Biochemist: The target is the archaeal protein GrpE, with this sequence: MADELSEKSVEGTEEDGESAPAEGTTEGVPVDEVAKLRQELEDVKRIADERLEQLLRCRAELDNVIKRNSREREELARFASEAIIKKLLVFLDSLEQAAKHDEGAKALYDQLLDIMRSEGLEPIDAVGKKFDPFVHEAMMQVESQEAEDGIVVQEFQKGYTLHSRVIRTSKVAVAKHG

The starting binder is: SSSESKSSLLHIVFSFFDFLDELQDEVTRRERDADDDDDDDDVYDEYEKLINLLQRIRIVLVRYIIKIISSS

Predicted structure:
């Protein structure tokens, strides 16, 4: 009793099911229609390539915007911090003057300066140094027989750096050899 | 002259408290604006550091005032 199901399975083996187009020639499709399909394919490929290029350009532009925004945010934070610290310098100036004749003020000034130095603030050394326009501002020249030309002989206002950036120059008097 | 110097210095220190209060308000306002706008962690962190700095300064000033009052 040969399996009748095998003959039903054999129905799937008929070779008369192939169509002329399956042979991969243009004989079953008019030359005009093949040309139209090729043109449509080229148009779609061109559009896809244009869309990909637009996407890549958009991604590059977005990446540039993100990077610039990150830099601008960092600059804003440093500017804000610097502005607040500059306001505190007025307080340090007042306390430094009091410290010249009051031991309690001196102790307070030293404590506050230590706190500010832990945040990256450093006083600029001026007296006895050669004048440097990057860190000093000359307010006047003073005749001196002992100091060489261009040496800072007096400091009127102490300058400071914050994280090695000059946030206020020292205001000084510079020697002029007489 | 040291008692007059202490009185004058104490006045200076009290004036600094008013100034510190103004700075604290400014930093707090800027911190709120930074938190509202762009979620910029770097800017927010910088304002937190400033708040900490102002608080440490305030503590030192309070200790100094107490010392002056206790010794006079």
């Amino acid at each position: 009793m040969a399996d009748e199901l095998s003959e039903k399975s054999v129905e799937g083996t008929e070779e008369d099911g192939e169509s002329a187009p399956a042979e991969g020639t243009t004989e079953g499709v008019p030359v005009d229609e093949v040309a139209k399909l090729r043109q449509e394919l080229e148009d779609v490929k061109r559009i896809a390539d244009e869309r990909l290029e637009q996407l890549l350009r958009c991604r590059a532009e977005l990446d540039n915007v993100i990077k610039r925004n990150s830099r601008e945010r960092e600059e804003l934070a440093r500017f804000a911090s610097e502005a607040i610290i500059k306001k505190l310098l007025v307080f340090l100036d007042s306390l430094e003057q009091a410290a010249k004749h009051d031991e309690g003020a001196k102790a307070l000034y030293d404590q506050l300066l230590d706190i500010m130095r832990s945040e990256g603030l450093e006083p600029i050394d001026a007296v006895g140094k050669k004048f440097d326009p990057f860190v000093h501002e000359a307010m006047m020249q003073v005749e001196s027989q002992e100091a060489e030309d261009g040496i800072v002989v007096q400091e009127f206002q102490k300058g400071y750096t914050l994280h090695s950036r000059v946030i206020r120059t020292s205001k000084v008097a510079v020697a002029k050899h007489g | 002259s040291s008692s007059e110097s202490k009185s004058s210095l104490l006045h200076i220190v009290f004036s600094f408290f008013d100034f510190l209060d103004e700075l604290q308000d400014e930093v707090t306002r800027r911190e709120r604006d930074a938190d509202d706008d762009d979620d910029d962690d770097d800017v927010y962190d910088e304002y937190e550091k400033l708040i900490n700095l102002l608080q440490r300064i305030r503590i030192v000033l309070v200790r100094y005032i107490i010392k002056i009052i206790s010794s006079s």

Structural biologist: Every structure and binding outcome here is a computer prediction, not a measurement.

Biochemist: Should D40S+D42A+K49R go into an affinity-maturation round?

Structural biologist: Yes, it is predicted to boost binding and becomes the incumbent. In the binder's loop, S40 trades the aspartate's salt bridge with target R73 for a hydrogen bond. On the binder's second helix, A42 rests against target E74, where D42 puts like charges together, and R49 reaches target E119, with which K49 has no steady contact. Relieving repulsion plausibly helps, but the mutations come together, so none can take the credit.

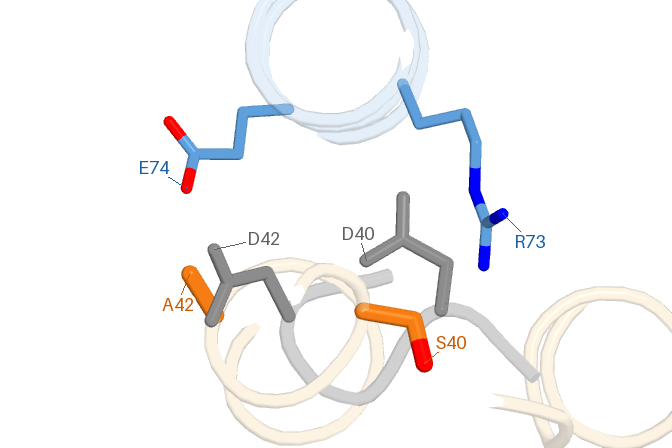
D42A and D40S beside target R73 and E74, with old side chains gray, new ones orange and target residues blue. Each close-up shows one of several predicted models, with close polar atoms joined by dashes; some don't hold up in repeat predictions, and the text doesn't count them.

Biochemist: With I57M added, would the binder hold the target more firmly?

Structural biologist: Yes, more firmly in the prediction, and the mutation carries forward. On the second helix, I57 touches target L88 and L112. Methionine keeps both and adds M116, while binder L53 picks up target I115. A longer, flexible side chain probably fills this hydrophobic patch better.

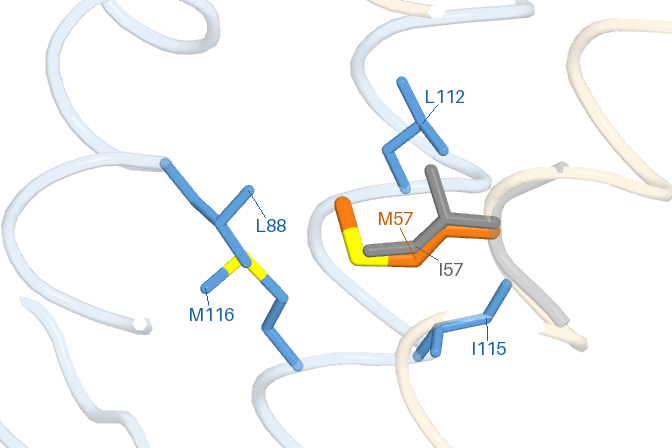
I57M with target L88, L112, I115 and M116.

Biochemist: True or false: with F16V+D39N, the binder no longer binds as well as the incumbent.

Structural biologist: True, it is predicted to bind less well, so the incumbent stays. F16, on the binder's first helix, nestles among target L88, F91, L95 and L112, whereas valine reaches only F91. In the loop, N39 loses the aspartate's salt bridge and only grazes target R73. Either the lost packing or the lost charge could be responsible.

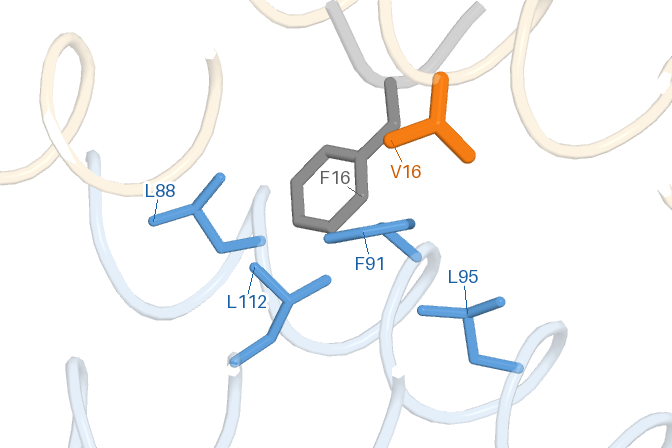
F16V with target L88, F91, L95 and L112.

Biochemist: Up, down or flat: how does L50M+L54I+V60A affect binding?

Structural biologist: Flat, by the prediction, and we keep the incumbent. All sit on the second helix. M50 retains the leucine's contacts with target S81 and I84 and adds I85. I54 gives up a faint touch on target L88, and A60 keeps target Q111 but loses L112 and I115. The changes may offset each other, or each may matter little.

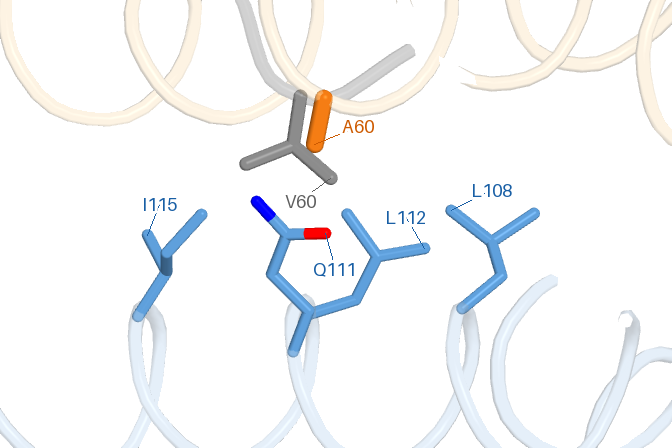
V60A with target L108, Q111, L112 and I115.

Biochemist: Should V60A go into the maturation round on its own?

Structural biologist: It is optional, as predicted binding seems unaffected, and V60 stays. Valine lies against target Q111, L112 and I115, while alanine just brushes L108 and Q111. The binder also shifts, with its L9 moving from target A105 to D102. Valine's packing appears dispensable, perhaps because the binder can resettle.

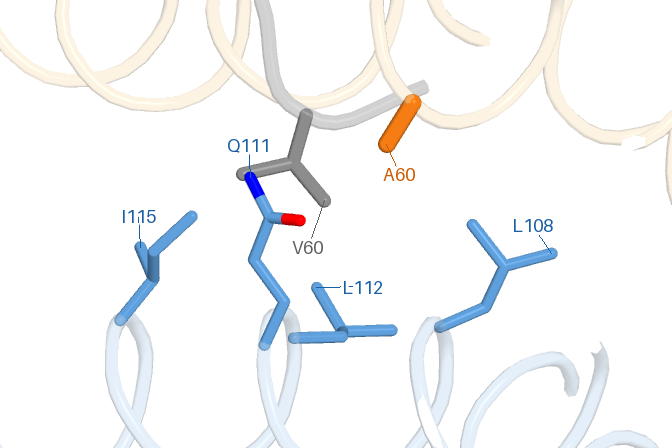
V60A alone, with target L108, Q111, L112 and I115.

Biochemist: Would V43A give a firmer hold?

Structural biologist: No, the modelled hold is about as firm as before, so nothing changes. Near the start of the second helix, V43 contacts target R73 and E74, and alanine keeps only R73. Binder D39 also loses its salt bridge with R73. These contacts with the charged end of the site seem to contribute little.

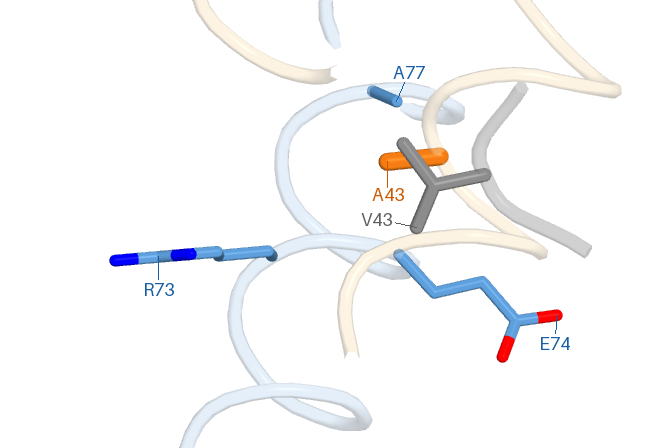
V43A with target R73, E74 and A77.

Biochemist: True or false: with L20I+E26Q+R56F, the binder falls short of the incumbent.

Structural biologist: True, predicted binding is far weaker, and the variant is dropped. On the second helix, R56 lies against target I115, hydrogen-bonds to S118 and forms a salt bridge with E119. Phenylalanine keeps only the I115 contact. On the first helix, I20 loses a marginal touch on target L88, and neither E26 nor Q26 has a steady partner. The binder shifts too. Losing the arginine's polar bonds is a likely cause, though this variant does not isolate it.

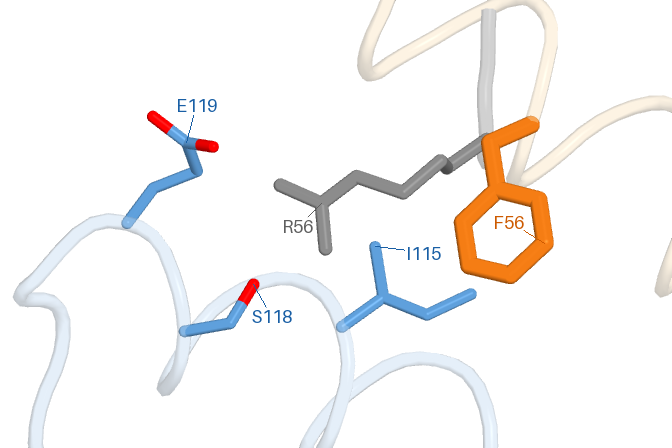
R56F with target I115, S118 and E119.

Biochemist: Up, down or flat for E26R?

Structural biologist: Down, in the prediction, so E26 stays. Neither side chain makes a steady target contact, so direct contacts do not explain it. Elsewhere the packing rearranges: binder F16 loses target L112, and binder F19 and L23 lose L88, although new contacts form with I84 and I85. A positive charge near target K87 might unsettle the first helix, but that is an inference.

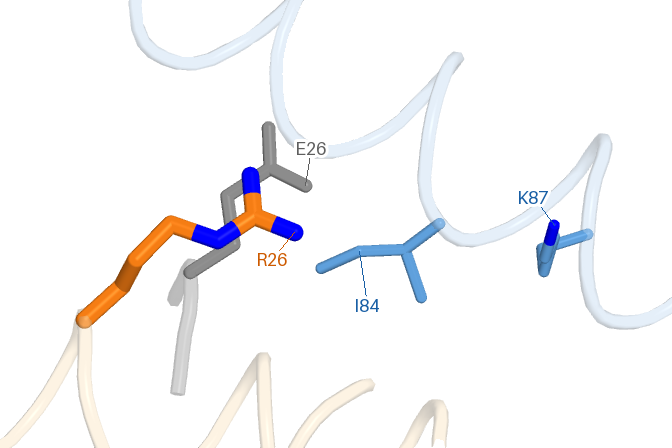
E26R with target I84 and K87.

Biochemist: Should E26D+L50F go into the maturation round?

Structural biologist: No, it is predicted to undermine binding severely, and we leave it out. D26 actually gains a salt bridge with target K87. F50 keeps target I84 and trades S81 for I85, while binder D39 loses its hold on target R73. A rigid ring may fit poorly where leucine and methionine are accommodated, or the shorter acid may be at fault. A new salt bridge evidently does not guarantee a gain.

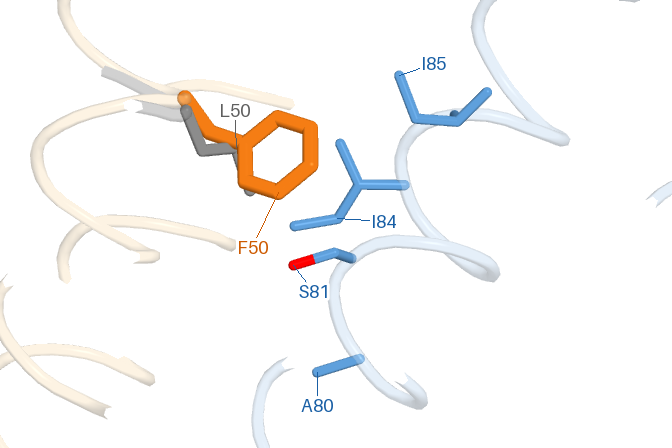
L50F with target A80, S81, I84 and I85.

Biochemist: With A42M+E46I+L50R, would the binder grip more firmly?

Structural biologist: No, the computed grip is about the same, and the incumbent stands. Along the second helix, M42 lies against target R73, where alanine only skims E74. I46 touches target A80, giving up the glutamate's contacts with A77, R78 and S81, including a hydrogen bond to S81. R50 keeps target I84 and hydrogen-bonds to the backbone of A80. Arginine's flexible hydrocarbon stem may stand in for leucine here.

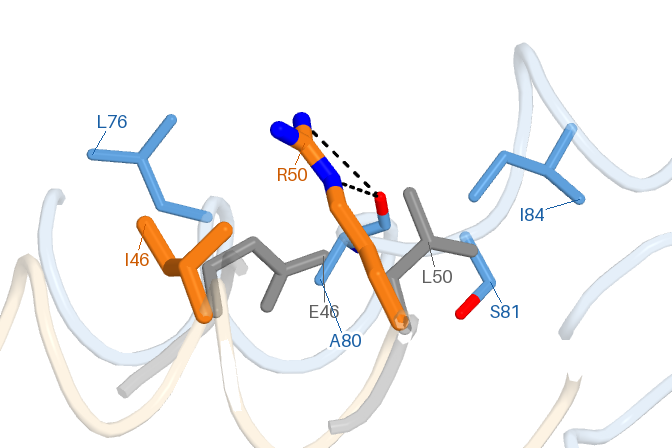
L50R and E46I with target L76, A80, S81 and I84, the old binder laid onto the new pose.

Biochemist: True or false: F16L+E46K binds less well than the incumbent.

Structural biologist: True, according to the prediction, so it is set aside. Like valine, leucine at binder position 16 keeps target F91 but loses L88, L95 and L112. K46 loses the hydrogen bond to target S81 and hardly reaches E74 and R78, the latter a like charge. Both variants that shrink F16 fare worse, which suggests the ring matters, although each carries another mutation.

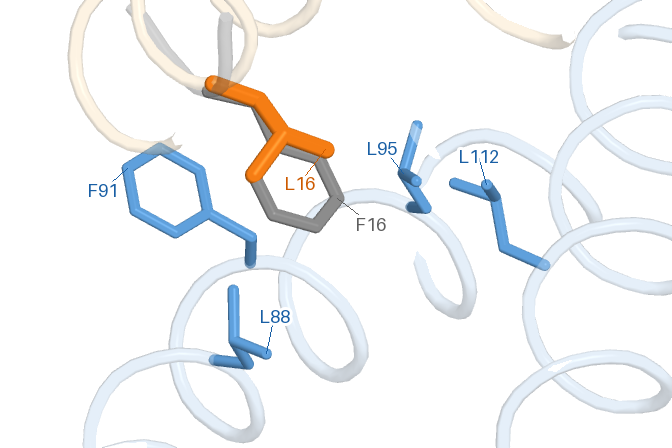
F16L with target L88, F91, L95 and L112.

Biochemist: Up, down or flat with D39L+R49K?

Structural biologist: Flat in the model, and neither mutation is kept. L39 still lies against target R73 but cannot form the salt bridge. At binder position 49, arginine and lysine both make only glancing contact with target E119. The loop's salt bridge looks expendable, which points toward F16V as the costlier half of F16V+D39N.

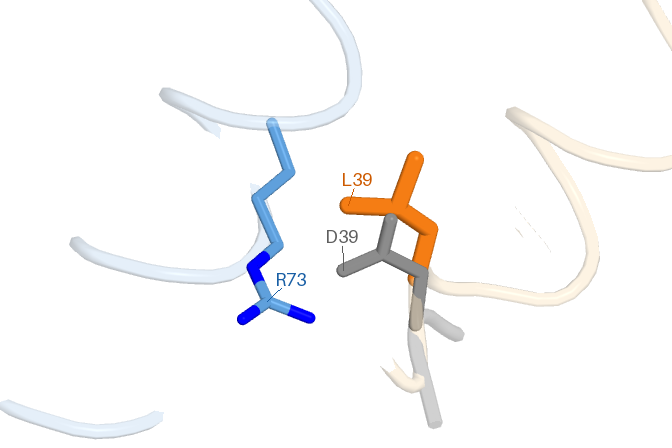
D39L with target R73.

Biochemist: Should S5R+D39E go into the maturation round?

Structural biologist: It is optional, since binding is predicted to stay level, and the incumbent remains. Near the binder's N-terminus, S5 brushes target D102, and arginine finds no steady partner. E39 touches target R73 without the salt bridge, despite keeping the negative charge. Again, the loop seems tolerant.

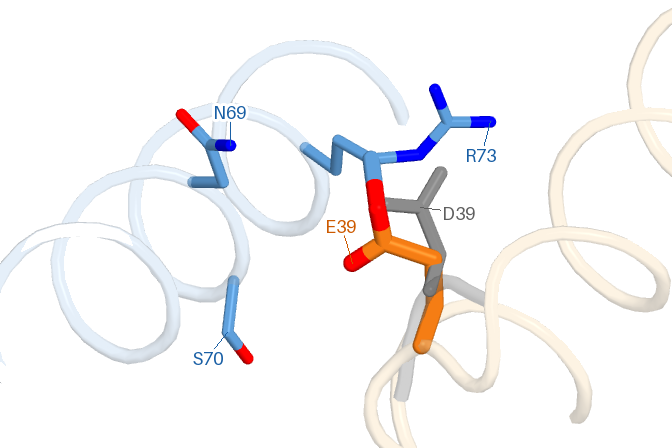
D39E with target N69, S70 and R73.

Biochemist: Would E46I+Y64F make the binder hold on more firmly?

Structural biologist: Yes, the predicted hold is firmer, and this becomes the incumbent. I46 rests on target A77, giving up R78 and the hydrogen bond to S81. Farther along the second helix, F64 contacts target G104 and L108, just as tyrosine does. Added contacts therefore do not explain the gain. Nonpolar side chains may suit these surfaces because burying a carboxylate or hydroxyl means stripping away water. Still, E46I also appears in a neutral variant, and neither mutation is tested alone.

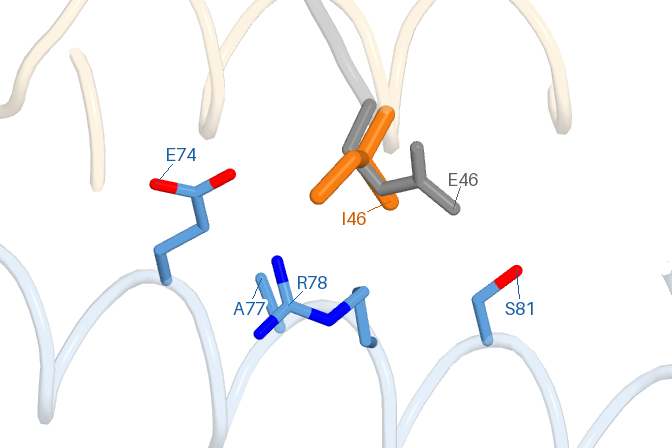
E46I with target E74, A77, R78 and S81.

Biochemist: True or false: with S5D+L9F, the binder no longer matches the incumbent.

Structural biologist: True, its predicted binding is weaker, so we keep the incumbent. Neither S5 nor D5 contacts the target steadily. On the first helix, F9 adds target G104 to the leucine's contact with A105. The contacts do not account for the decline, though the ring might crowd this spot, or D5 might be repelled by target D102.

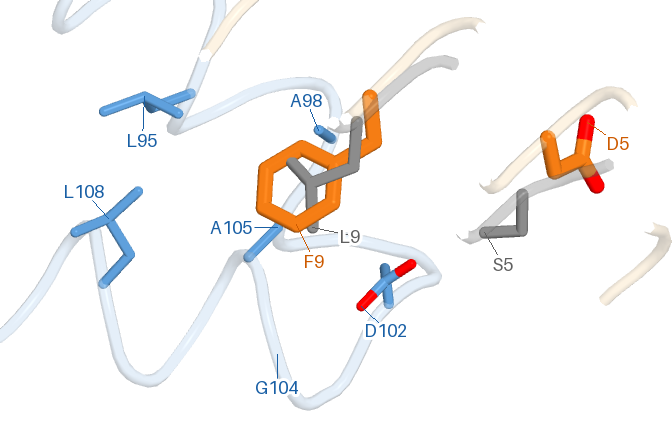
L9F and S5D with target L95, A98, D102, G104, A105 and L108.

Biochemist: Up, down or flat for F19E+A34V+Q55K?

Structural biologist: Flat, as predicted, and the variant is not carried forward. On the first helix, F19 touches target K87 and F91, while glutamate keeps only F91 and forms no salt bridge with K87. Binder positions 34 and 55 have no steady target contact before or after. Binder D37 loses its salt bridge with target R73. F19 seems less important than F16.

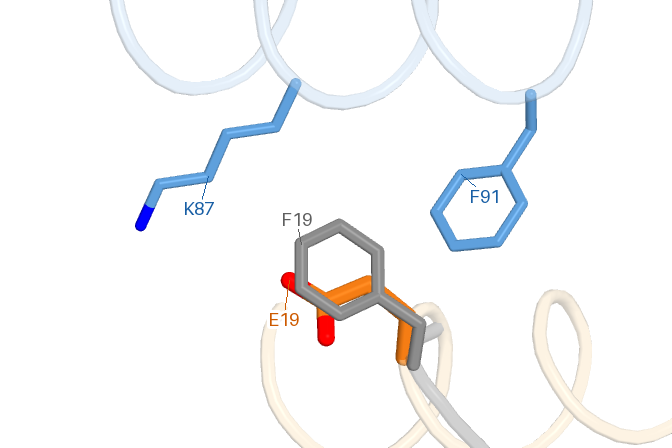
F19E with target K87 and F91.

Biochemist: Which design comes out best overall?

Structural biologist: The one carrying D40S+D42A+E46I+K49R+I57M+Y64F. It is predicted to bind far better than the start, with a confidently modelled interface. Its sequence is: SSSESKSSLLHIVFSFFDFLDELQDEVTRRERDADDDDDSDAVYDIYERLINLLQRMRIVLVRFIIKIISSS

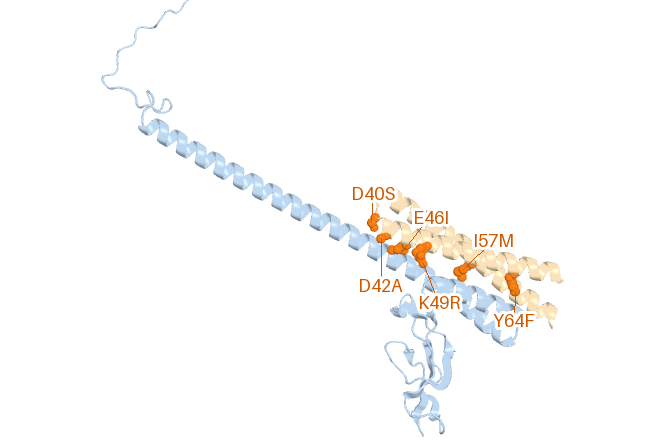
The final complex, with the target pale blue, the binder pale orange and side chains that differ from the start as orange spheres.

Biochemist: What does this target want from a binder?

Structural biologist: The predictions favor a well-filled hydrophobic core. Binder F16 supplies a large aromatic ring against target L88, F91, L95 and L112, and M57, the only gain traced to a single mutation, reaches L88, L112 and M116. Beside that core, they favor keeping R56 paired with target S118 and E119, and keeping glutamate at binder position 26, near target K87, since every variant replacing it fares worse.

With less certainty, they favor nonpolar I46 and F64, an uncharged binder residue 42 facing target E74, and leucine or a flexible side chain at binder position 50. Binder positions 19, 39, 43 and 60 look forgiving.

The predictions argue against arginine at binder position 26. Judging from combined mutations, they also discourage shrinking F16, removing R56's polar bonds, placing lysine at 46 or an acid at 5, and putting phenylalanine at 9 or 50.